# Designing a minibinder against a DUF47 family protein

The target was a DUF47 family protein from unclassified Candidatus Bathyarchaeota.

Target sequence: MSLLPFSLLRRGRNERDEAVSAFLSEVRSNVRLIATSLTRISELKSRFGLYEEELKSQLEITVSELKNLRELLEERKTILNGLDGDSYNAVKVMEAYSIISESEGVSFVDENADRILRAARWCDGNLTKALKNLRESER

Starting binder sequence: MSEKEEALQRAIEALAERMGVEVEEIAEEVDSLEEDEKPNKLVDLVLTNPAISPIFDFLDLFDLLMDAFEDN

Folding the sequences together gives this model.
């Protein structure tokens, strides 16, 4: 029985790290899009009565964005479940909101917009740190 | 006691209540960590504890933790 060559083992690790990095980047992009939408909702609420149809539309868009995030996390469940520490915890908070939002719809997002925005910003910060750490470890 | 210290105490008390443990057990574990490690450790305790269910209890605890660690 021969051992695997070091080059094959290193190549396997690099490919996994690239997959994790791509996943974290894609999640962060979705989270940033959600945060932008929730910031817009906050702005529209400050002008309630003048922009009621636009607020409703933005709430529907935000529900769809959260659903897209949930679908991404389900599609990449093996990568998600292999994350460690702060990255895993940050994504799981956003997963929780995405699950509830898909079930309860615009009323949930409307009532909880500030809470979801706070979670999205926290997740963005943790994923940014994780992506930086992955780049440093690729040496 | 500062607002952040009060918020942290409230979060630890809420977590201990839901876990069914003494506040001191959680406080001692948290106090042994570097300050930049504390928020994520507490979130990890929330996420990995089977006694913290349903999902809304988890999100409420997350909000309490953010009160303790975010700049207003």
């Amino acid at each position: 029985m021969s051992l695997l060559p070091f080059s094959l083992l290193r190549r396997g690790r690099n490919e996994r790290d690239e997959a994790v990095s791509a996943f974290l980047s894609e999640v962060r992009s979705n989270v940033r899009l959600i945060a932008t939408s929730l910031t817009r909702i906050s702005e529209l609420k400050s002008r309630f009565g003048l922009y009621e149809e636009e607020l409703k539309s933005q709430l529907e868009i935000t529900v769809s964005e959260l659903k897209n995030l949930r679908e991404l996390l389900e599609e990449r469940k093996t990568i998600l479940n292999g994350l460690d520490g702060d990255s895993y915890n940050a994504v799981k908070v956003m997963e929780a909101y995405s699950i509830i939002s898909e079930s309860e719809g615009v009323s949930f997002v409307d009532e909880n917009a500030d809470r979801i925005l706070r979670a999205a910003r926290w997740c963005d910060g943790n994923l940014t740190k994780a992506l930086k750490n992955l780049r440093e470890s690729e040496r | 006691m500062s607002e952040k210290e009060e918020a942290l105490q409230r979060a630890i008390e809420a977590l201990a209540e839901r876990m069914g443990v003494e506040v001191e057990e959680i406080a001692e574990e948290v106090d042994s960590l570097e300050e930049d490690e504390k928020p994520n450790k507490l979130v990890d305790l929330v996420l990995t504890n089977p006694a913290i269910s349903p999902i809304f209890d988890f999100l409420d605890l997350f909000d309490l933790l953010m009160d303790a660690f975010e700049d207003n």

All structures and binding outcomes described here came from computation rather than experiment.

Candidate 1. With D60S, predicted binding worsened. The change removed a negative charge from the binder's fourth helix, but neither version had a reliable placement on the target, so no contact could explain the result. The starting sequence remained the working design.

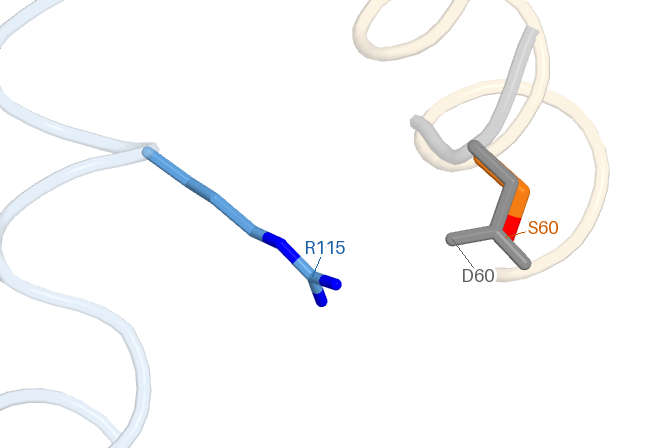
D60S near target R115, with the old side chain in gray, the new one in orange and the target in blue. Throughout, dashed lines are the polar contacts of just the one model drawn; the text goes by what most predictions agree on, which may be fewer bonds.

Candidate 2. The effect of F62W on predicted binding was detrimental. It enlarged an aromatic side chain in helix 4. The binding position stayed uncertain, leaving the cause unknown, and F62 was retained.

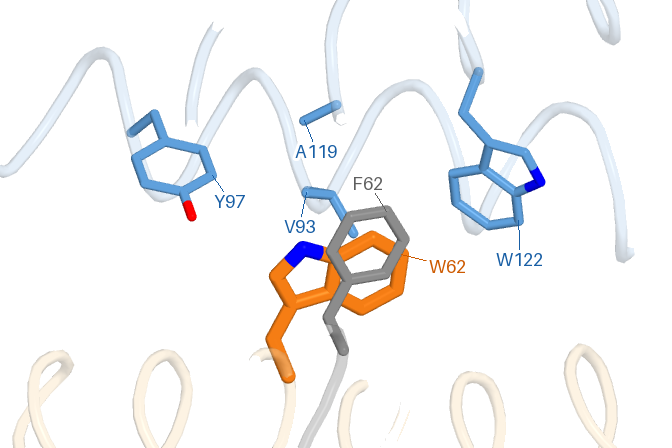
F62W with target V93, Y97, A119 and W122.

Candidate 3. L47A and M66Q together were predicted to reduce affinity. One shortened a hydrophobic side chain in helix 3, and the other made a helix 4 position polar. With no dependable complex to inspect, neither could be singled out, and both were dropped.

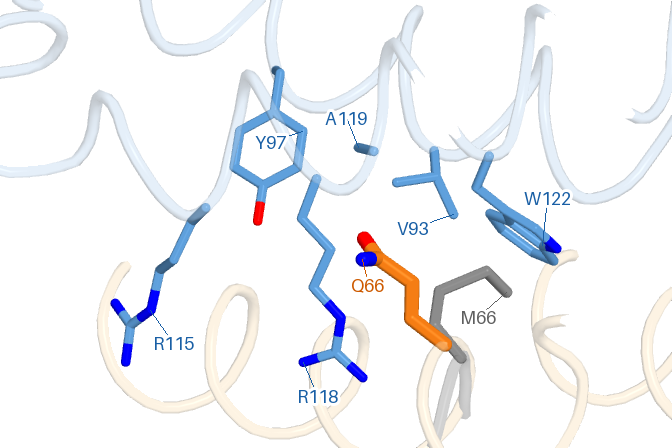
M66Q with target V93, Y97, R115, R118, A119 and W122, the old binder laid onto the new pose.

Candidate 4. N40Q left the modelled binder about as sticky as before. This helix 3 change lengthened the side chain by one carbon while keeping its amide. The binder still had no convincing placement, and the working design stood.

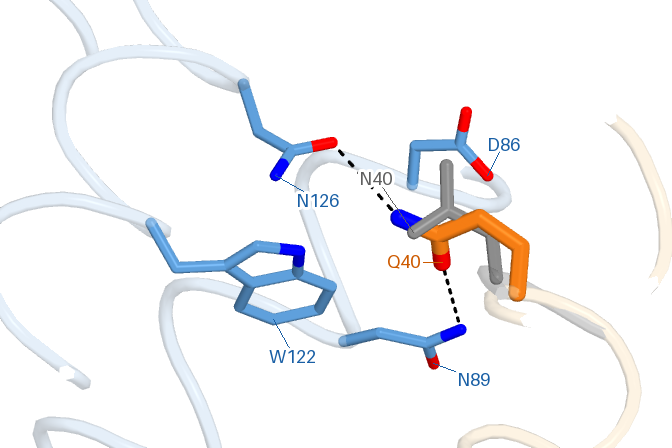
N40Q with target D86, N89, W122 and N126.

Candidate 5. According to the prediction, L47E with F58H made the binder worse at holding the target. Both traded hydrophobic side chains for polar ones, in helices 3 and 4 respectively. The complex remained too uncertain to explain the loss, and neither was kept.

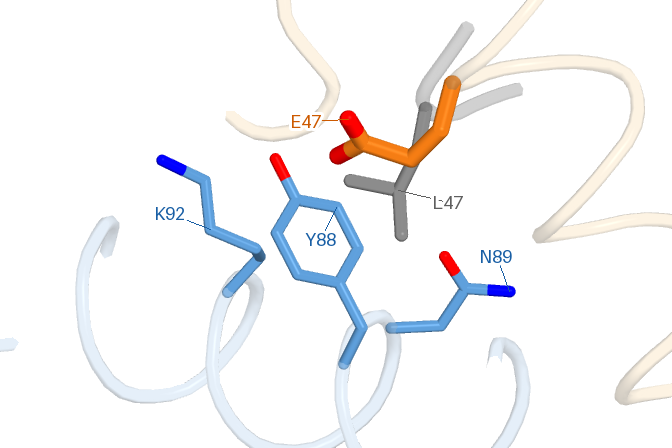
L47E with target Y88, N89 and K92.

Candidate 6. With L59M, predicted binding improved, and a credible complex appeared. In helix 4, M59 lay against target Y97, F108, N112 and R115, and its backbone hydrogen-bonded to R115. Methionine is unbranched and flexible, which may have helped it settle among the aromatic rings. This became the working design.

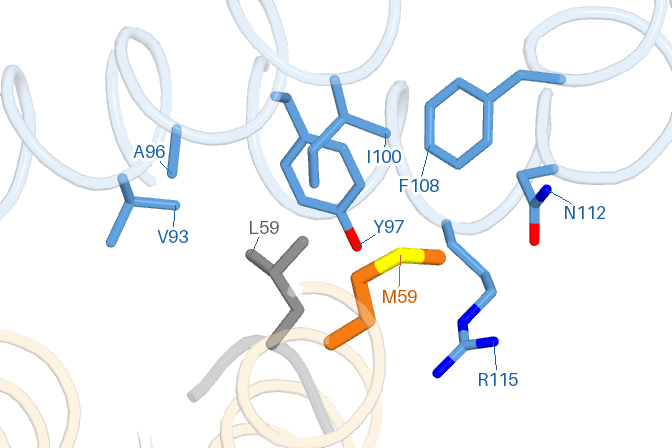
L59M with target V93, A96, Y97, I100, F108, N112 and R115.

Candidate 7. M59I had an unfavorable effect on predicted binding, and the binder lost its defined position. Isoleucine branches close to the backbone and, in these surroundings, perhaps could not reproduce methionine's fit against target Y97 and F108. M59 stayed.

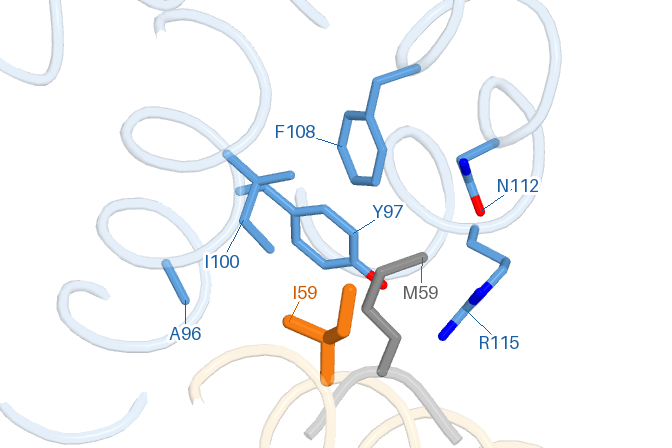
M59I with target A96, Y97, I100, F108, N112 and R115.

Candidate 8. L47F was computed to lower affinity. Binder L47 had rested against target N89, K92 and V93, whereas the phenylalanine version could not be placed reliably. This version of the interface may not have accommodated the larger ring, and the change was discarded.

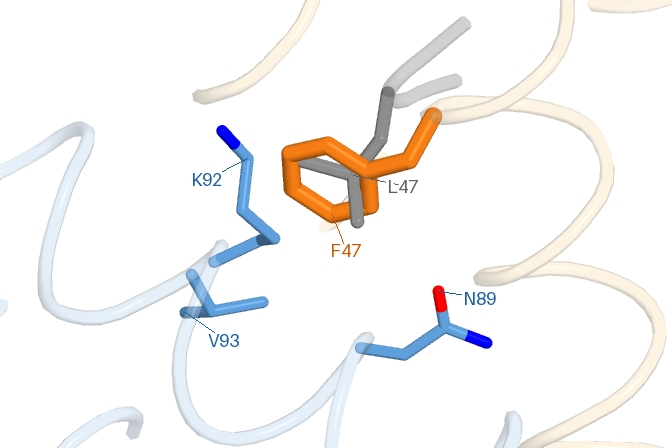
L47F with target N89, K92 and V93.

Candidate 9. N40Q with M59I made the modelled binder less sticky. Binder N40 had touched target D86 and hydrogen-bonded to N89; Q40 also reached W122 and N126. Binder I59 gained target I100 but gave up packing against N112 and R115. Elsewhere, binder V43 and I55 gained contacts, while L47 left target V93 and F58 left target Y97. New contacts did not guarantee a better result, and neither change was kept.

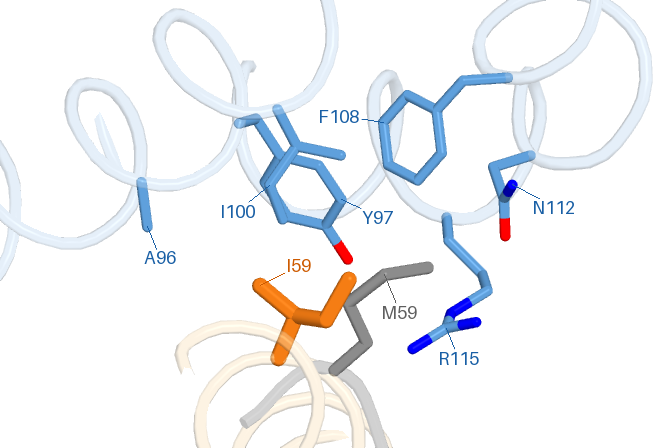
M59I with target A96, Y97, I100, F108, N112 and R115.

Candidate 10. The prediction had F56E making the binder better at holding the target. In helix 4, F56 had only grazed target F108, and E56 made no lasting contact, so contacts did not explain the gain. Replacing a poorly buried ring with a water-friendly side chain may have helped. E56 entered the working design.

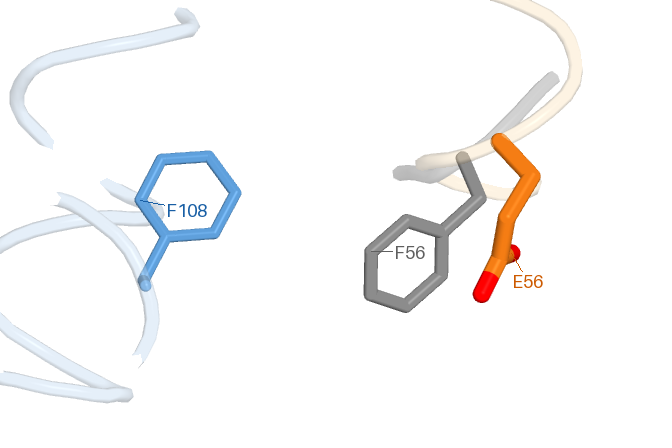
F56E with target F108.

Candidate 11. When M59I was made alongside the retained E56, predicted binding worsened sharply. M59 had packed against target Y97, F108 and R115, but with isoleucine the placement again became unreliable. The design still appeared to depend on methionine, which was retained.

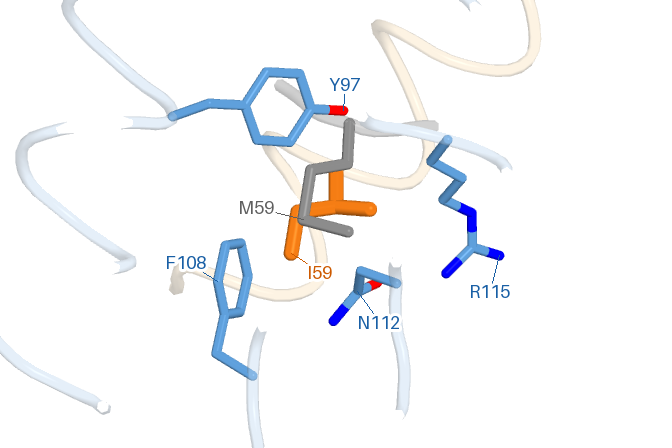
M59I with target Y97, F108, N112 and R115.

Candidate 12. The effect of L15I with L47F on predicted binding was detrimental. Position 15, in helix 1, made no steady target contact with either side chain. Binder F47 kept target K92 and V93 but exchanged N89 for A96, while binder D63 lost a backbone hydrogen bond to target R118. The ring may have shifted the interface, although the two changes were not separated here. Both were dropped.

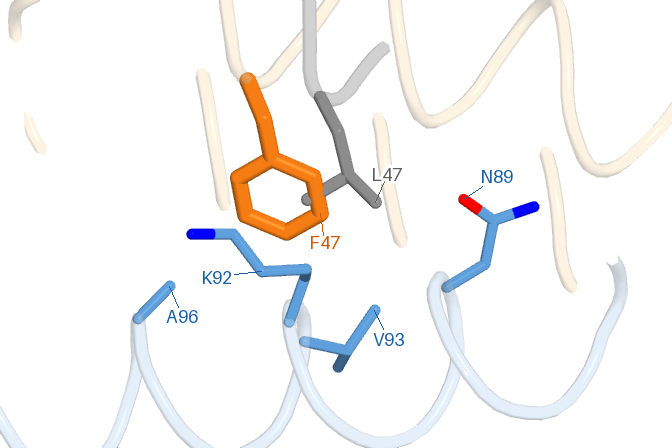
L47F with target N89, K92, V93 and A96.

Candidate 13. P39E and N40Q together were predicted to enhance affinity. In helix 3, P39 had made no steady contact, whereas E39 packed against and hydrogen-bonded to target W122, whose ring NH can donate to a carboxylate. Binder Q40 preserved the contacts with target D86 and N89, touched W122 and hydrogen-bonded to N126. Longer polar side chains seemed to suit this patch, and both joined the working design.

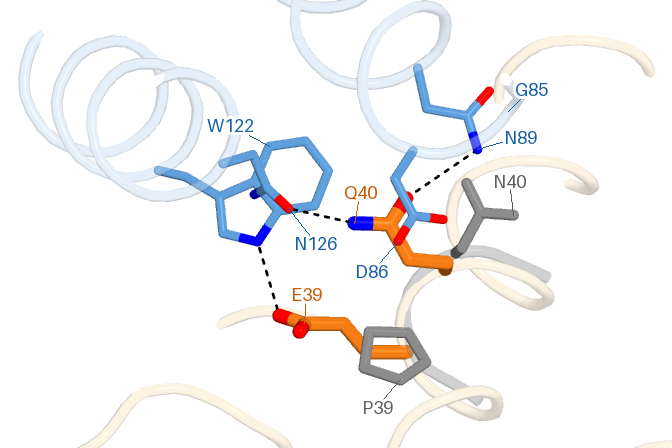
P39E and N40Q with target G85, D86, N89, W122 and N126.

Candidate 14. M59I rendered the modelled binder much less sticky. I59 still touched target Y97 and F108 but lost both the packing and the backbone hydrogen bond to R115. Binder D63 moved against that arginine, evidently without compensating. The working design kept M59.

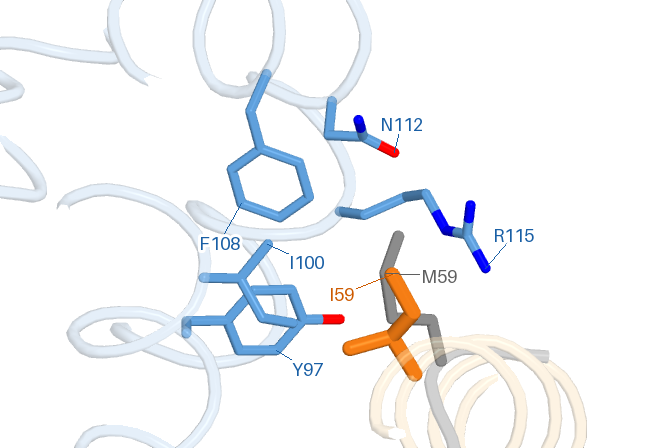
M59I with target Y97, I100, F108, N112 and R115.

Candidate 15. According to the prediction, F58R with M59I made the binder better at holding the target. Binder F58 had packed against target V93, A96 and Y97, while R58 made no steady contact. I59 left target R115 but added I100 to Y97 and F108, and binder I55 gained target A96 and I99. Binder D44 replaced Q40 in hydrogen-bonding to target N89, and binder L47 lost target K92.

Because only F58R distinguished this candidate from the previous one, it was what made isoleucine workable. Removing the ring plausibly let helix 4 reseat on the hydrophobic surface, though F58R was never tested beside M59. Both changes were carried forward.

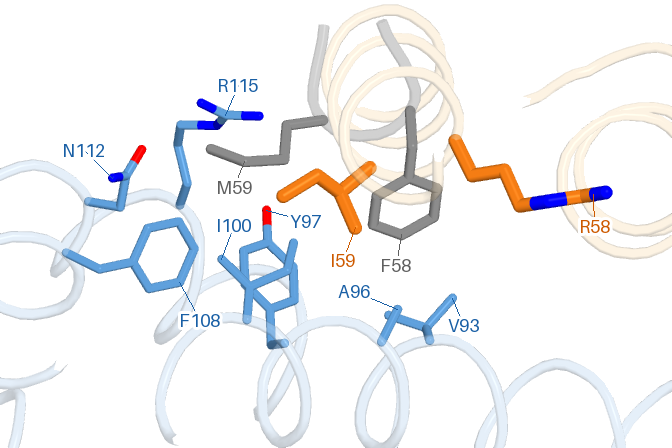
F58R and M59I with target V93, A96, Y97, I100, F108, N112 and R115.

Candidate 16. With L47F, predicted binding improved. Binder L47 had touched target N89 and V93; F47 lay against V93 and K92, whose long carbon chain can support a ring. Binder T48 also gained target Y88. The intervening changes, perhaps especially the removal of F58, may have made room that candidates 8 and 12 lacked. F47 joined the working design.

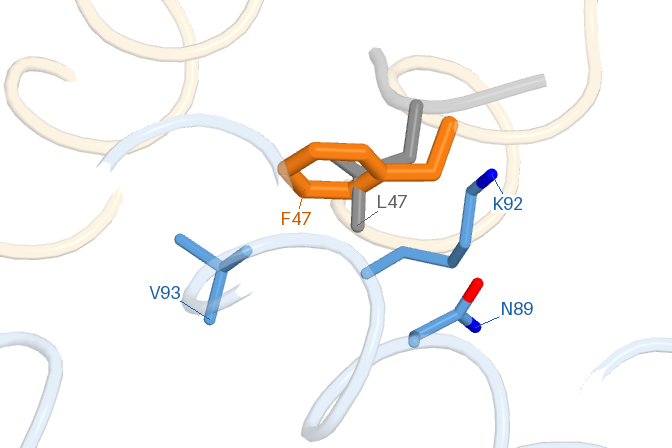
L47F with target N89, K92 and V93.

Candidate 17. F62Y with E70I had a strongly detrimental effect on predicted binding, leaving no trustworthy placement. Binder F62 had packed against target V93, A119 and W122, and E70, in a loop, had formed a salt bridge with target R118. Adding a hydroxyl at a hydrophobic patch or removing the charge pair could each have been responsible. Neither change was kept.

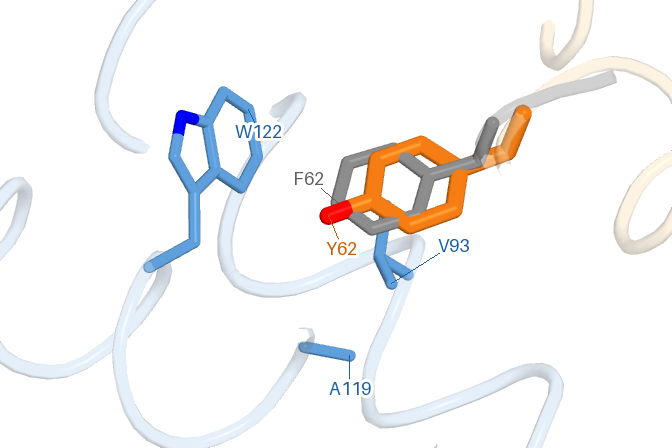
F62Y with target V93, A119 and W122.

Candidate 18. D63K was computed to reduce affinity greatly, and the binding position became uncertain. In helix 4, D63 had formed salt bridges with target R115 and R118. Lysine put a positive charge where those arginines had met a negative one, so repulsion was a likely cause. D63 stayed.

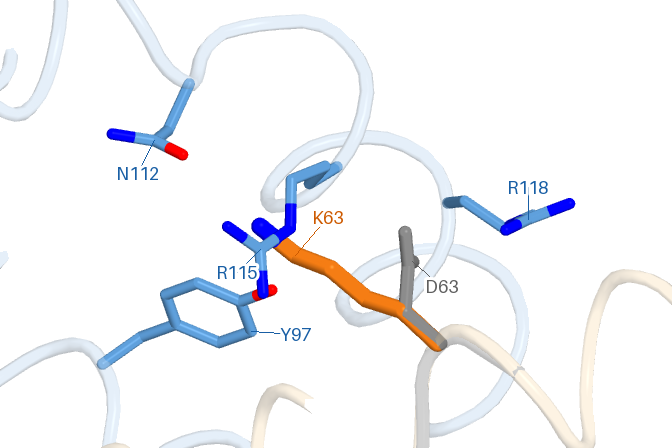
D63K with target Y97, N112, R115 and R118, the variant laid onto the earlier design's pose.

Candidate 19. L45F left the modelled binder about as sticky as before. Neither side chain at this helix 3 position made steady contact with the target. Binder F47 gained target N89 and binder I59 exchanged target I100 for R115, with no clear net effect. L45 was retained.

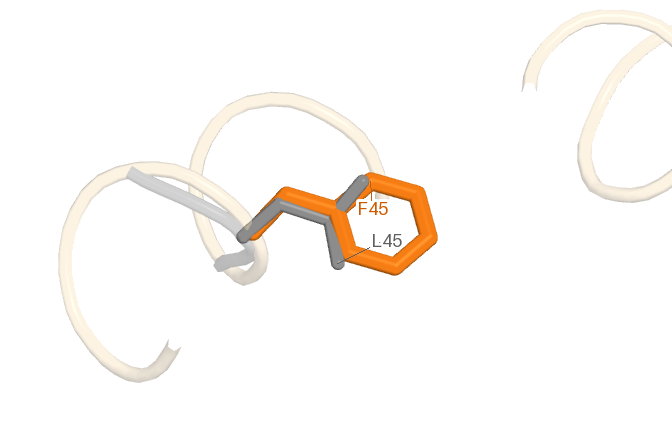
L45F, with no target residue close enough to be drawn.

Candidate 16 was the best design overall. It carried P39E, N40Q, L47F, F56E, F58R and L59I (by way of methionine), had a confidently modelled interface, and was predicted to bind far better than the start.

Final binder sequence: MSEKEEALQRAIEALAERMGVEVEEIAEEVDSLEEDEKEQKLVDLVFTNPAISPIEDRIDLFDLLMDAFEDN

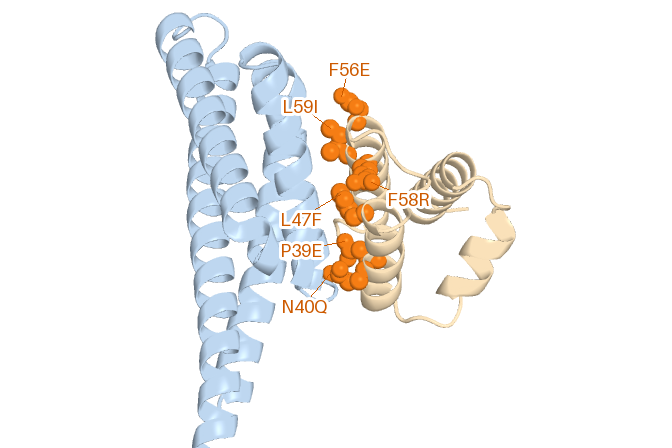
The final complex, with the target in pale blue, the binder in pale orange and side chains that differ from the start as orange spheres.

The predictions favored a hydrophobic center supplied by binder helices 3 and 4. F47 covered target K92 and V93, I55 met target A96, I99 and I100, and I59 met target Y97, I100 and F108. Binder F62 lay against target V93, A119 and W122, with V43 and M66 also touching that tryptophan.

Around this center, the models favored acidic binder residues at 60, 63, 67 and 70, facing target R115 and R118, with the clearest evidence for D63. They also favored hydrogen-bonding side chains at binder 39, 40 and 44, facing target W122, N126 and N89 respectively. Position 56 did better without its ring, even though E56 ended up near the like-charged target E104.

The predictions argued against a positive charge at binder 63 and, less conclusively, against enlarging F62 or stripping the charge from E70. Above all, they favored choosing hydrophobic shapes together: methionine suited position 59 while F58 was present, and I59 and F47 were favored only once that ring had been replaced.